Client: The target is a WGR domain-containing protein from Nitrobacter: MRLVAMGKGLGDMRTFYVRNSDDNQRLRIYLFLFAEYDGEAGDGWSRYRCAPEHEKAFEEYTRRQEVRWG

The starting antibody Fv, numbered sequentially along each chain (H: heavy, L: light, target residues unprefixed), is: VH: EVQLVESGGGLVQPGGSLRLSCAASGYTFTSNVMNWVRQAPGKGLEWVGWIKPRSGDTTYAADFKRRFTFSLDTSKSTAYLQMNSLRAEDTAVYYCAKDIGYSPDSGDLEDVWGQGTLVTVSS VL: DIQMTQSPSSLSASVGDRVTITCSASQDIEDVLNWYQQKPGKAPKVLIYFADILESGVPSRFSGSGSGTDFTLTISSLQPEDFATYYCQQLNPNQYTFGQGTKVEIK

Consultant: All structures and binding effects here are computed and would need checking by experiment.

Client: What does H:L109V in CDR-H3 do?

Consultant: It is expected to reduce affinity. Valine still reaches the target's F34, but the pose shifts. H:S31 gains hydrogen bonds to E53 and H54, while H:I100 loses L33 and H:Y102 loses F34 and H54. The longer leucine probably helps seat the loop.

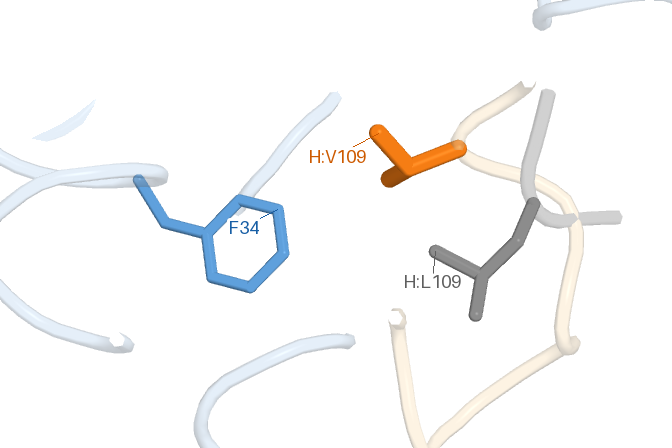
H:L109V beside F34, with the old side chain gray, the new one orange and target residues blue. Dashes in these pictures mark polar contacts in a single prediction; some don't hold up in repeat predictions, and the text doesn't count them.

Client: And H:Y102A with L:D31S?

Consultant: This mutant is predicted to bind more weakly. The tyrosine lies against F34, E53, H54, K56 and A57, whereas alanine only grazes E53 and H54, and H:G107 loses its backbone hydrogen bond to K56. In CDR-L1, serine replaces a salt bridge to R26 with a hydrogen bond. Either change could be responsible.

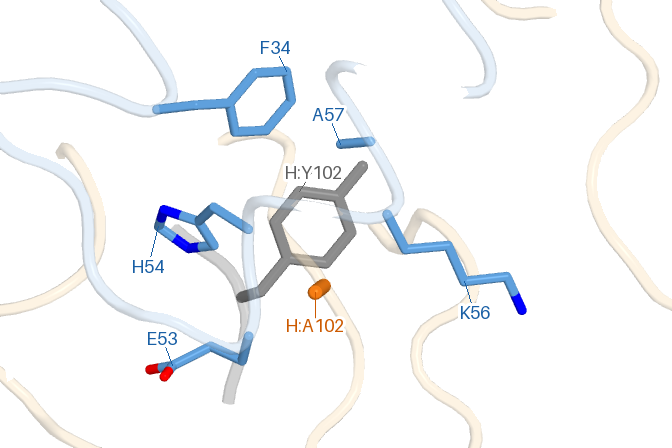
H:Y102A with F34, E53, H54, K56 and A57.

Client: What about H:G101D?

Consultant: The modelled interaction gets much weaker. Glycine lightly brushes F34 and H54, and with aspartate no reliable binding arrangement emerges. There may be no room for a side chain, or the loop may need glycine's flexibility.

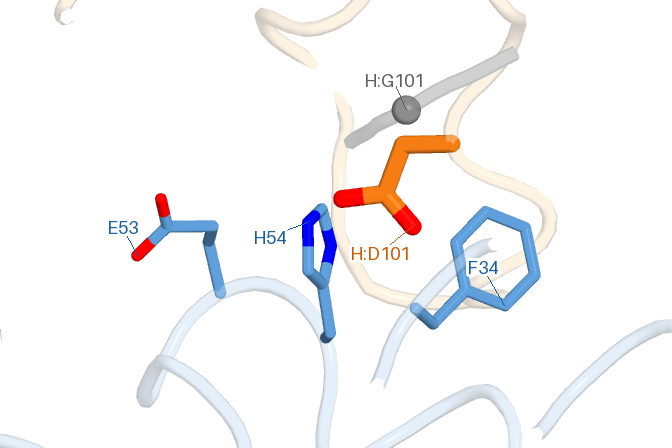
H:G101D laid onto the reference pose, with F34, E53 and H54.

Client: How does H:N32H in CDR-H1 fare?

Consultant: It is expected to enhance affinity and becomes the reference. Both residues only skim H54, so the contacts don't explain the gain.

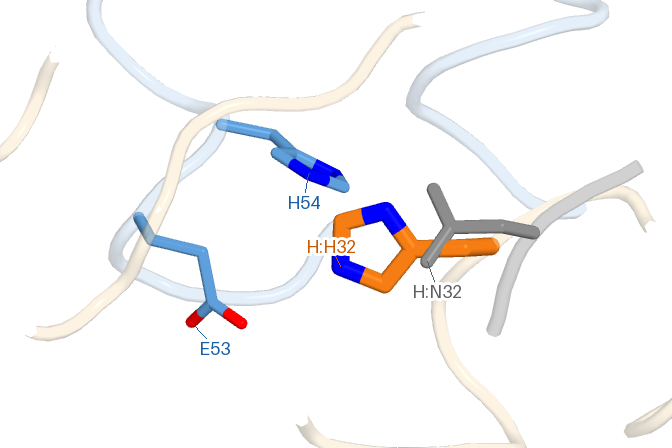
H:N32H with E53 and H54.

Client: Suppose we add H:S31P and H:Y102F.

Consultant: Predicted binding is weaker. Proline rests against A51, which serine only brushes. Phenylalanine keeps the tyrosine's contacts except E53. The missing hydroxyl or a stiffer CDR-H1 could be at fault.

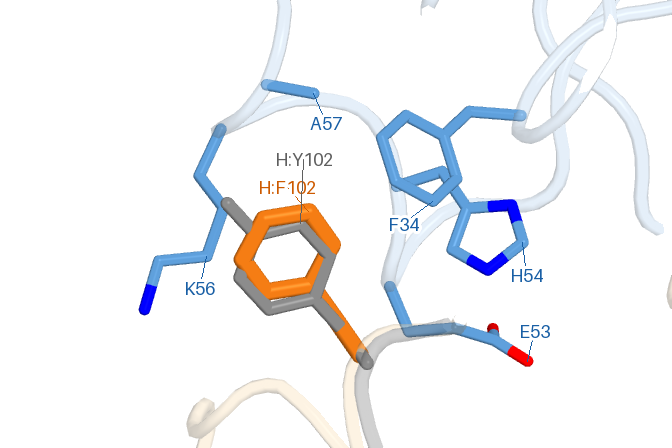
H:Y102F with F34, E53, H54, K56 and A57.

Client: What does H:L109V do alongside H:H32?

Consultant: The modelled interaction again gets weaker. Valine now loses steady contact with F34, and the pose shifts. H:S31 gains the same hydrogen bonds as before, but H:D99 and H:I100 leave L33, and H:I100 also leaves F34. Those polar gains apparently cannot replace the hydrophobic packing.

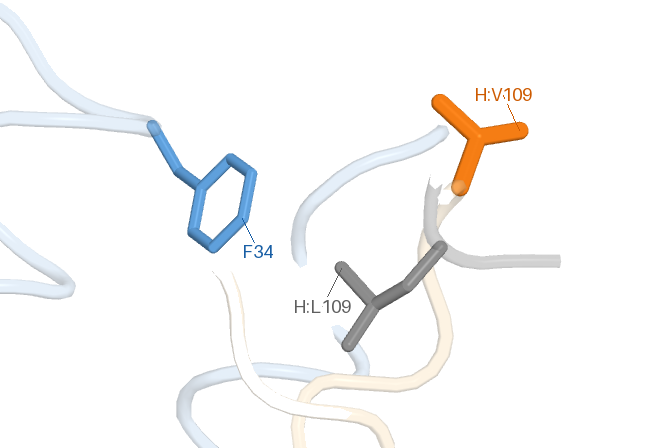
H:L109V beside F34.

Client: And H:D108E with L:E55K?

Consultant: The mutant is predicted to bind more tightly, so both changes carry forward. Neither position, in CDR-H3 or CDR-L2, touches the target steadily before or after. H:I100 even loses F34, and H:Y102 loses E53, so the contacts leave the benefit unexplained.

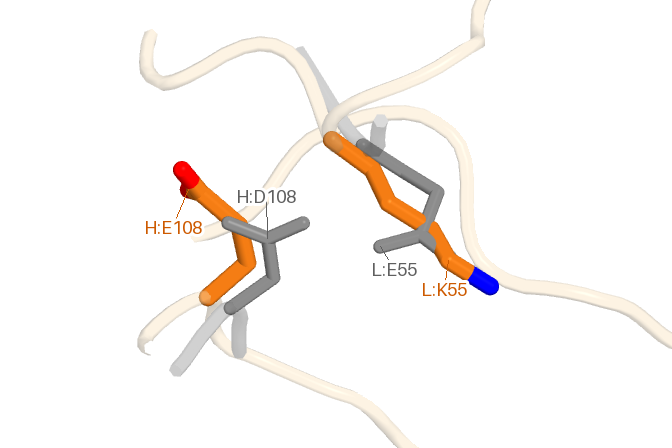
H:D108E and L:E55K, with no target residue close enough to draw.

Client: What happens with H:V33I and H:S55K?

Consultant: They are expected to reduce affinity sharply. Isoleucine keeps valine's contacts with F32 and L33. In CDR-H2, serine only grazes E36, while lysine hydrogen-bonds to the backbone of Y37. Despite added packing from L:D31 and L:Y96, H:K52 loses a salt bridge to E36. Extra bulk or neighbouring positive charges might be responsible.

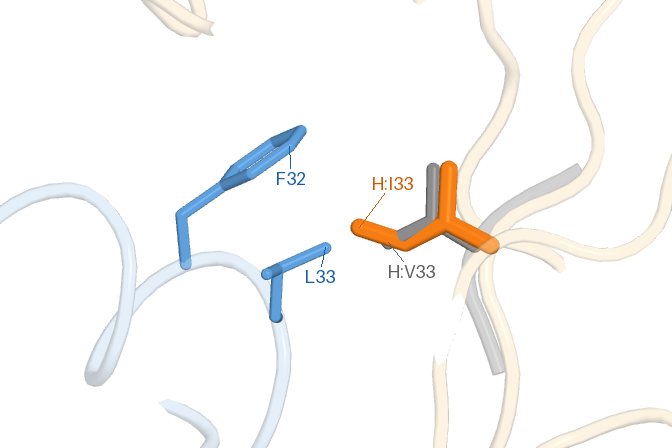
H:V33I with F32 and L33.

Client: How about H:Y102E with H:G107K?

Consultant: The modelled interaction gets far weaker. Glutamate hydrogen-bonds to H54 but gives up the ring's contacts with F34, K56 and A57. Lysine loses glycine's backbone bond to K56, whose positive charge may repel it. Some contacts form elsewhere, but H:I100 leaves L33 and H:L109 leaves F34.

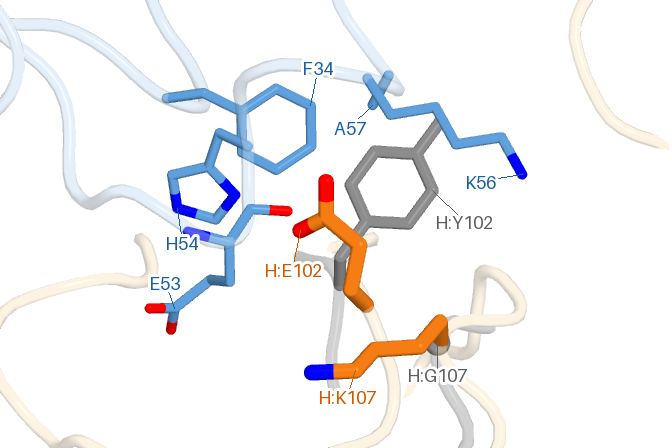
H:Y102E and H:G107K with F34, E53, H54, K56 and A57.

Client: And L:I29P with L:F50V?

Consultant: This mutant is predicted to bind much more weakly, with no dependable pose. In the reference, L:I29 only brushes Q25, while L:F50 lies against R26 and Y30. Proline could distort CDR-L1, and valine lacks the broad aromatic face that suits arginine and tyrosine.

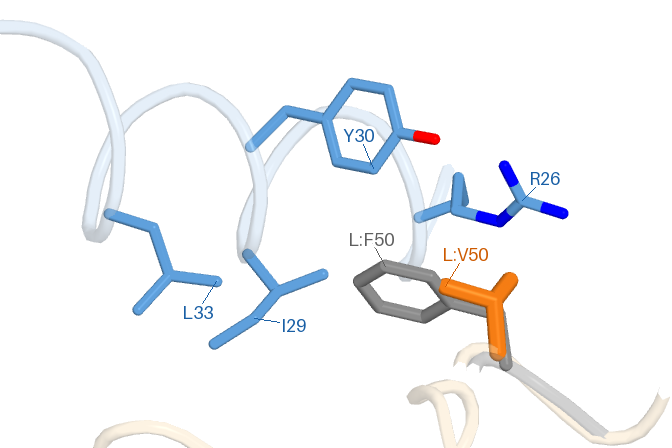
L:F50V laid onto the reference pose, with R26, I29, Y30 and L33.

Client: What about H:S31N with H:D111A?

Consultant: The pair is expected to enhance affinity and joins the reference. Asparagine, like serine, skims L33, A51, E53 and H54, and CDR-H3 position H:111 makes no steady contact either way. The benefit may be indirect: H:H32 gains a hydrogen bond to E53, H:I100 regains F34 and L:D31 settles against R26, although H:K52 loses its E36 salt bridge. Neither change can be credited alone.

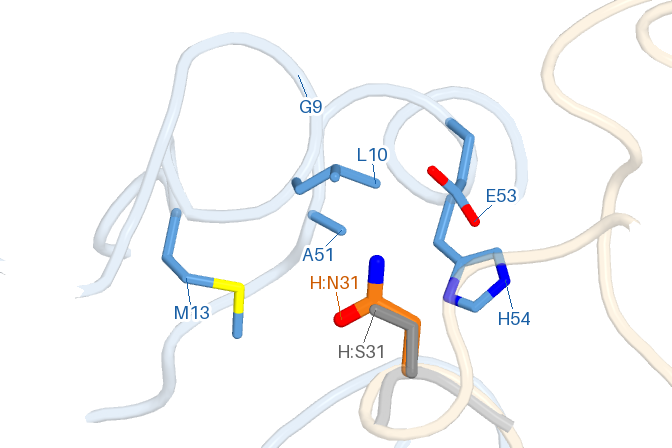
H:S31N with G9, L10, M13, A51, E53 and H54.

Client: How do H:V33Q and H:L109F fare?

Consultant: Predicted binding is far weaker. Glutamine keeps F32 and L33 and adds a hydrogen bond to the F32 backbone, while phenylalanine still meets F34. However, H:K52 loses its bond to the A35 backbone, H:I100 loses F34 and H:Y102 loses H54. The larger side chains may crowd their neighbours.

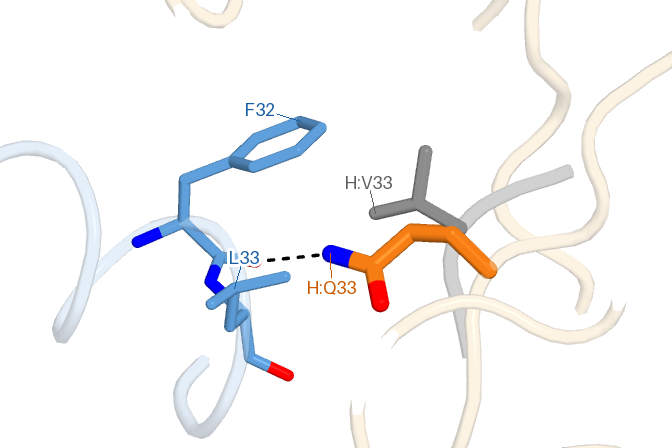
H:V33Q with F32 and L33.

Client: And H:N31A with H:L109M?

Consultant: They are expected to reduce affinity greatly, and no trustworthy pose emerges. Alanine removes a polar group at the interface's edge, and methionine replaces the branched leucine against F34 with a more flexible chain. Which matters more is unclear.

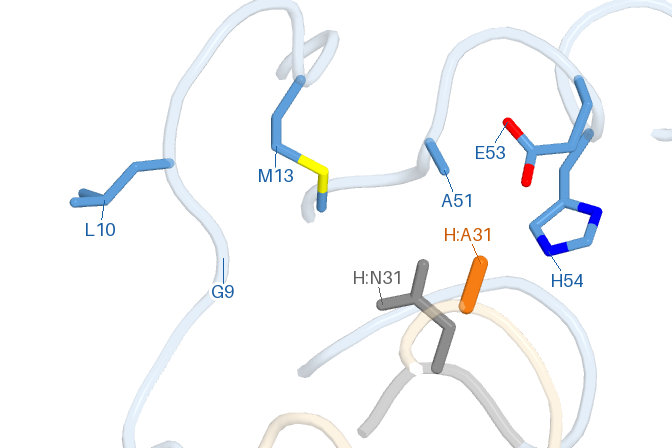
H:N31A with G9, L10, M13, A51, E53 and H54.

Client: What do H:H32K and L:E30H do?

Consultant: The modelled interaction gets weaker. Lysine turns the E53 hydrogen bond into a salt bridge and contacts H54, and H:K52 regains its E36 bridge. But L:H30 merely rests against R26, where glutamate hydrogen-bonds to the backbone of Q25 and R26, and L:F50 loses R26. The light-chain losses may outweigh the gains.

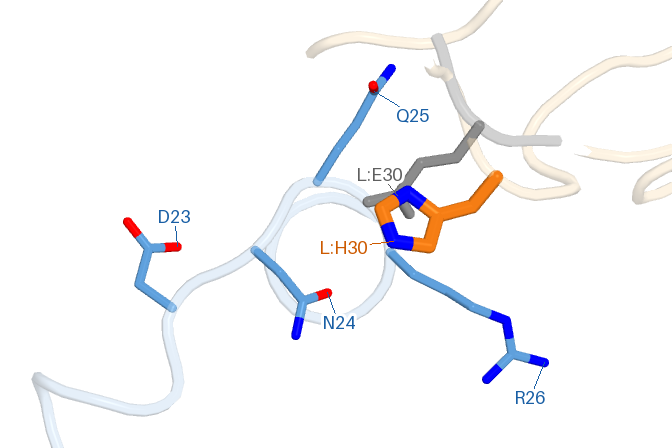
L:E30H with D23, N24, Q25 and R26.

Client: What about H:Y102L?

Consultant: It is predicted to bind much more weakly. The pose shifts, with leucine against L33 and F34 and its backbone bonded to Y30, abandoning H54, K56 and A57. H:W50 and H:K52 gain L33, but H:V33 and H:K52 lose their packing against F32. Hydrophobicity alone seems insufficient to replace the ring.

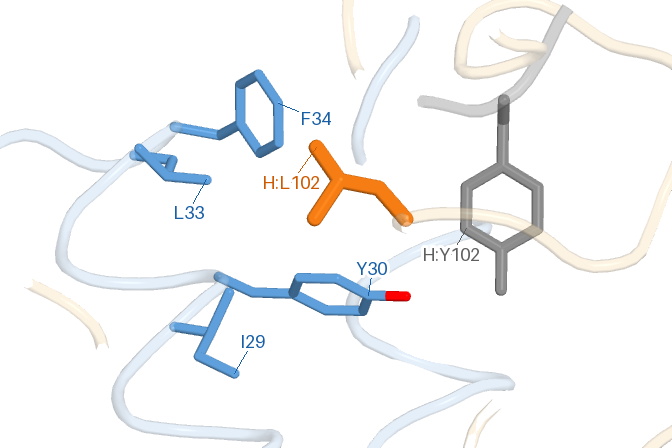
H:Y102L with I29, Y30, L33 and F34, with the old binder laid onto the new pose.

Client: Which design comes out best overall?

Consultant: The one carrying H:S31N, H:N32H, H:D108E, H:D111A and L:E55K. It is predicted to bind far more tightly than the start, with a confidently modelled interface: VH: EVQLVESGGGLVQPGGSLRLSCAASGYTFTNHVMNWVRQAPGKGLEWVGWIKPRSGDTTYAADFKRRFTFSLDTSKSTAYLQMNSLRAEDTAVYYCAKDIGYSPDSGELEAVWGQGTLVTVSS VL: DIQMTQSPSSLSASVGDRVTITCSASQDIEDVLNWYQQKPGKAPKVLIYFADILKSGVPSRFSGSGSGTDFTLTISSLQPEDFATYYCQQLNPNQYTFGQGTKVEIK

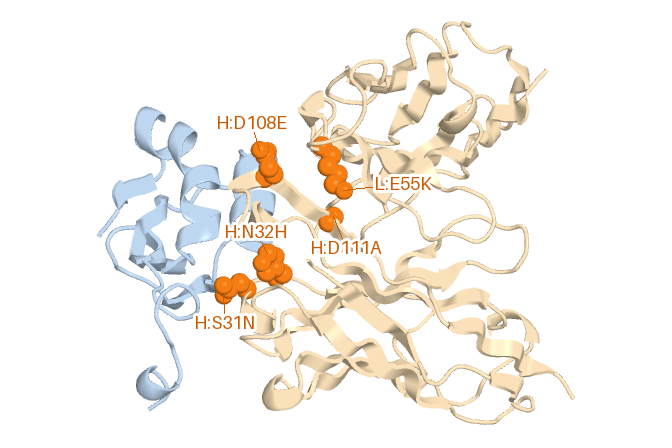
The final complex, target pale blue and binder pale orange, with side chains that differ from the start as orange spheres.

Client: So what does this target want from a binder?

Consultant: The predictions favor close packing around its hydrophobic I29, F32, L33 and F34. L:V32, L:L91 and L:P93 cover I29, H:V33 and H:W50 meet F32, and H:I100 spans L33 and F34. Leucine is preferred at H:109, against F34, and tyrosine at H:102, reaching from F34 to H54, K56 and A57.

Around this core, the favored design has acidic L:E30 and L:D31 at Q25 and R26, aromatic L:F50 against R26 and Y30, basic H:R54 at E36, and H:H32 bonded to E53. H:K52 bonds to the target's backbone, and H:G107 to K56.

The predictions argue against aspartate at H:101, valine at H:109 and losing the H:102 ring. Less certainly, since the changes come in pairs, they discourage extra bulk at H:33 and replacing H:G107 or L:F50. The gains come from peripheral or noncontacting positions, and new hydrogen bonds are a poor trade for disturbed core packing.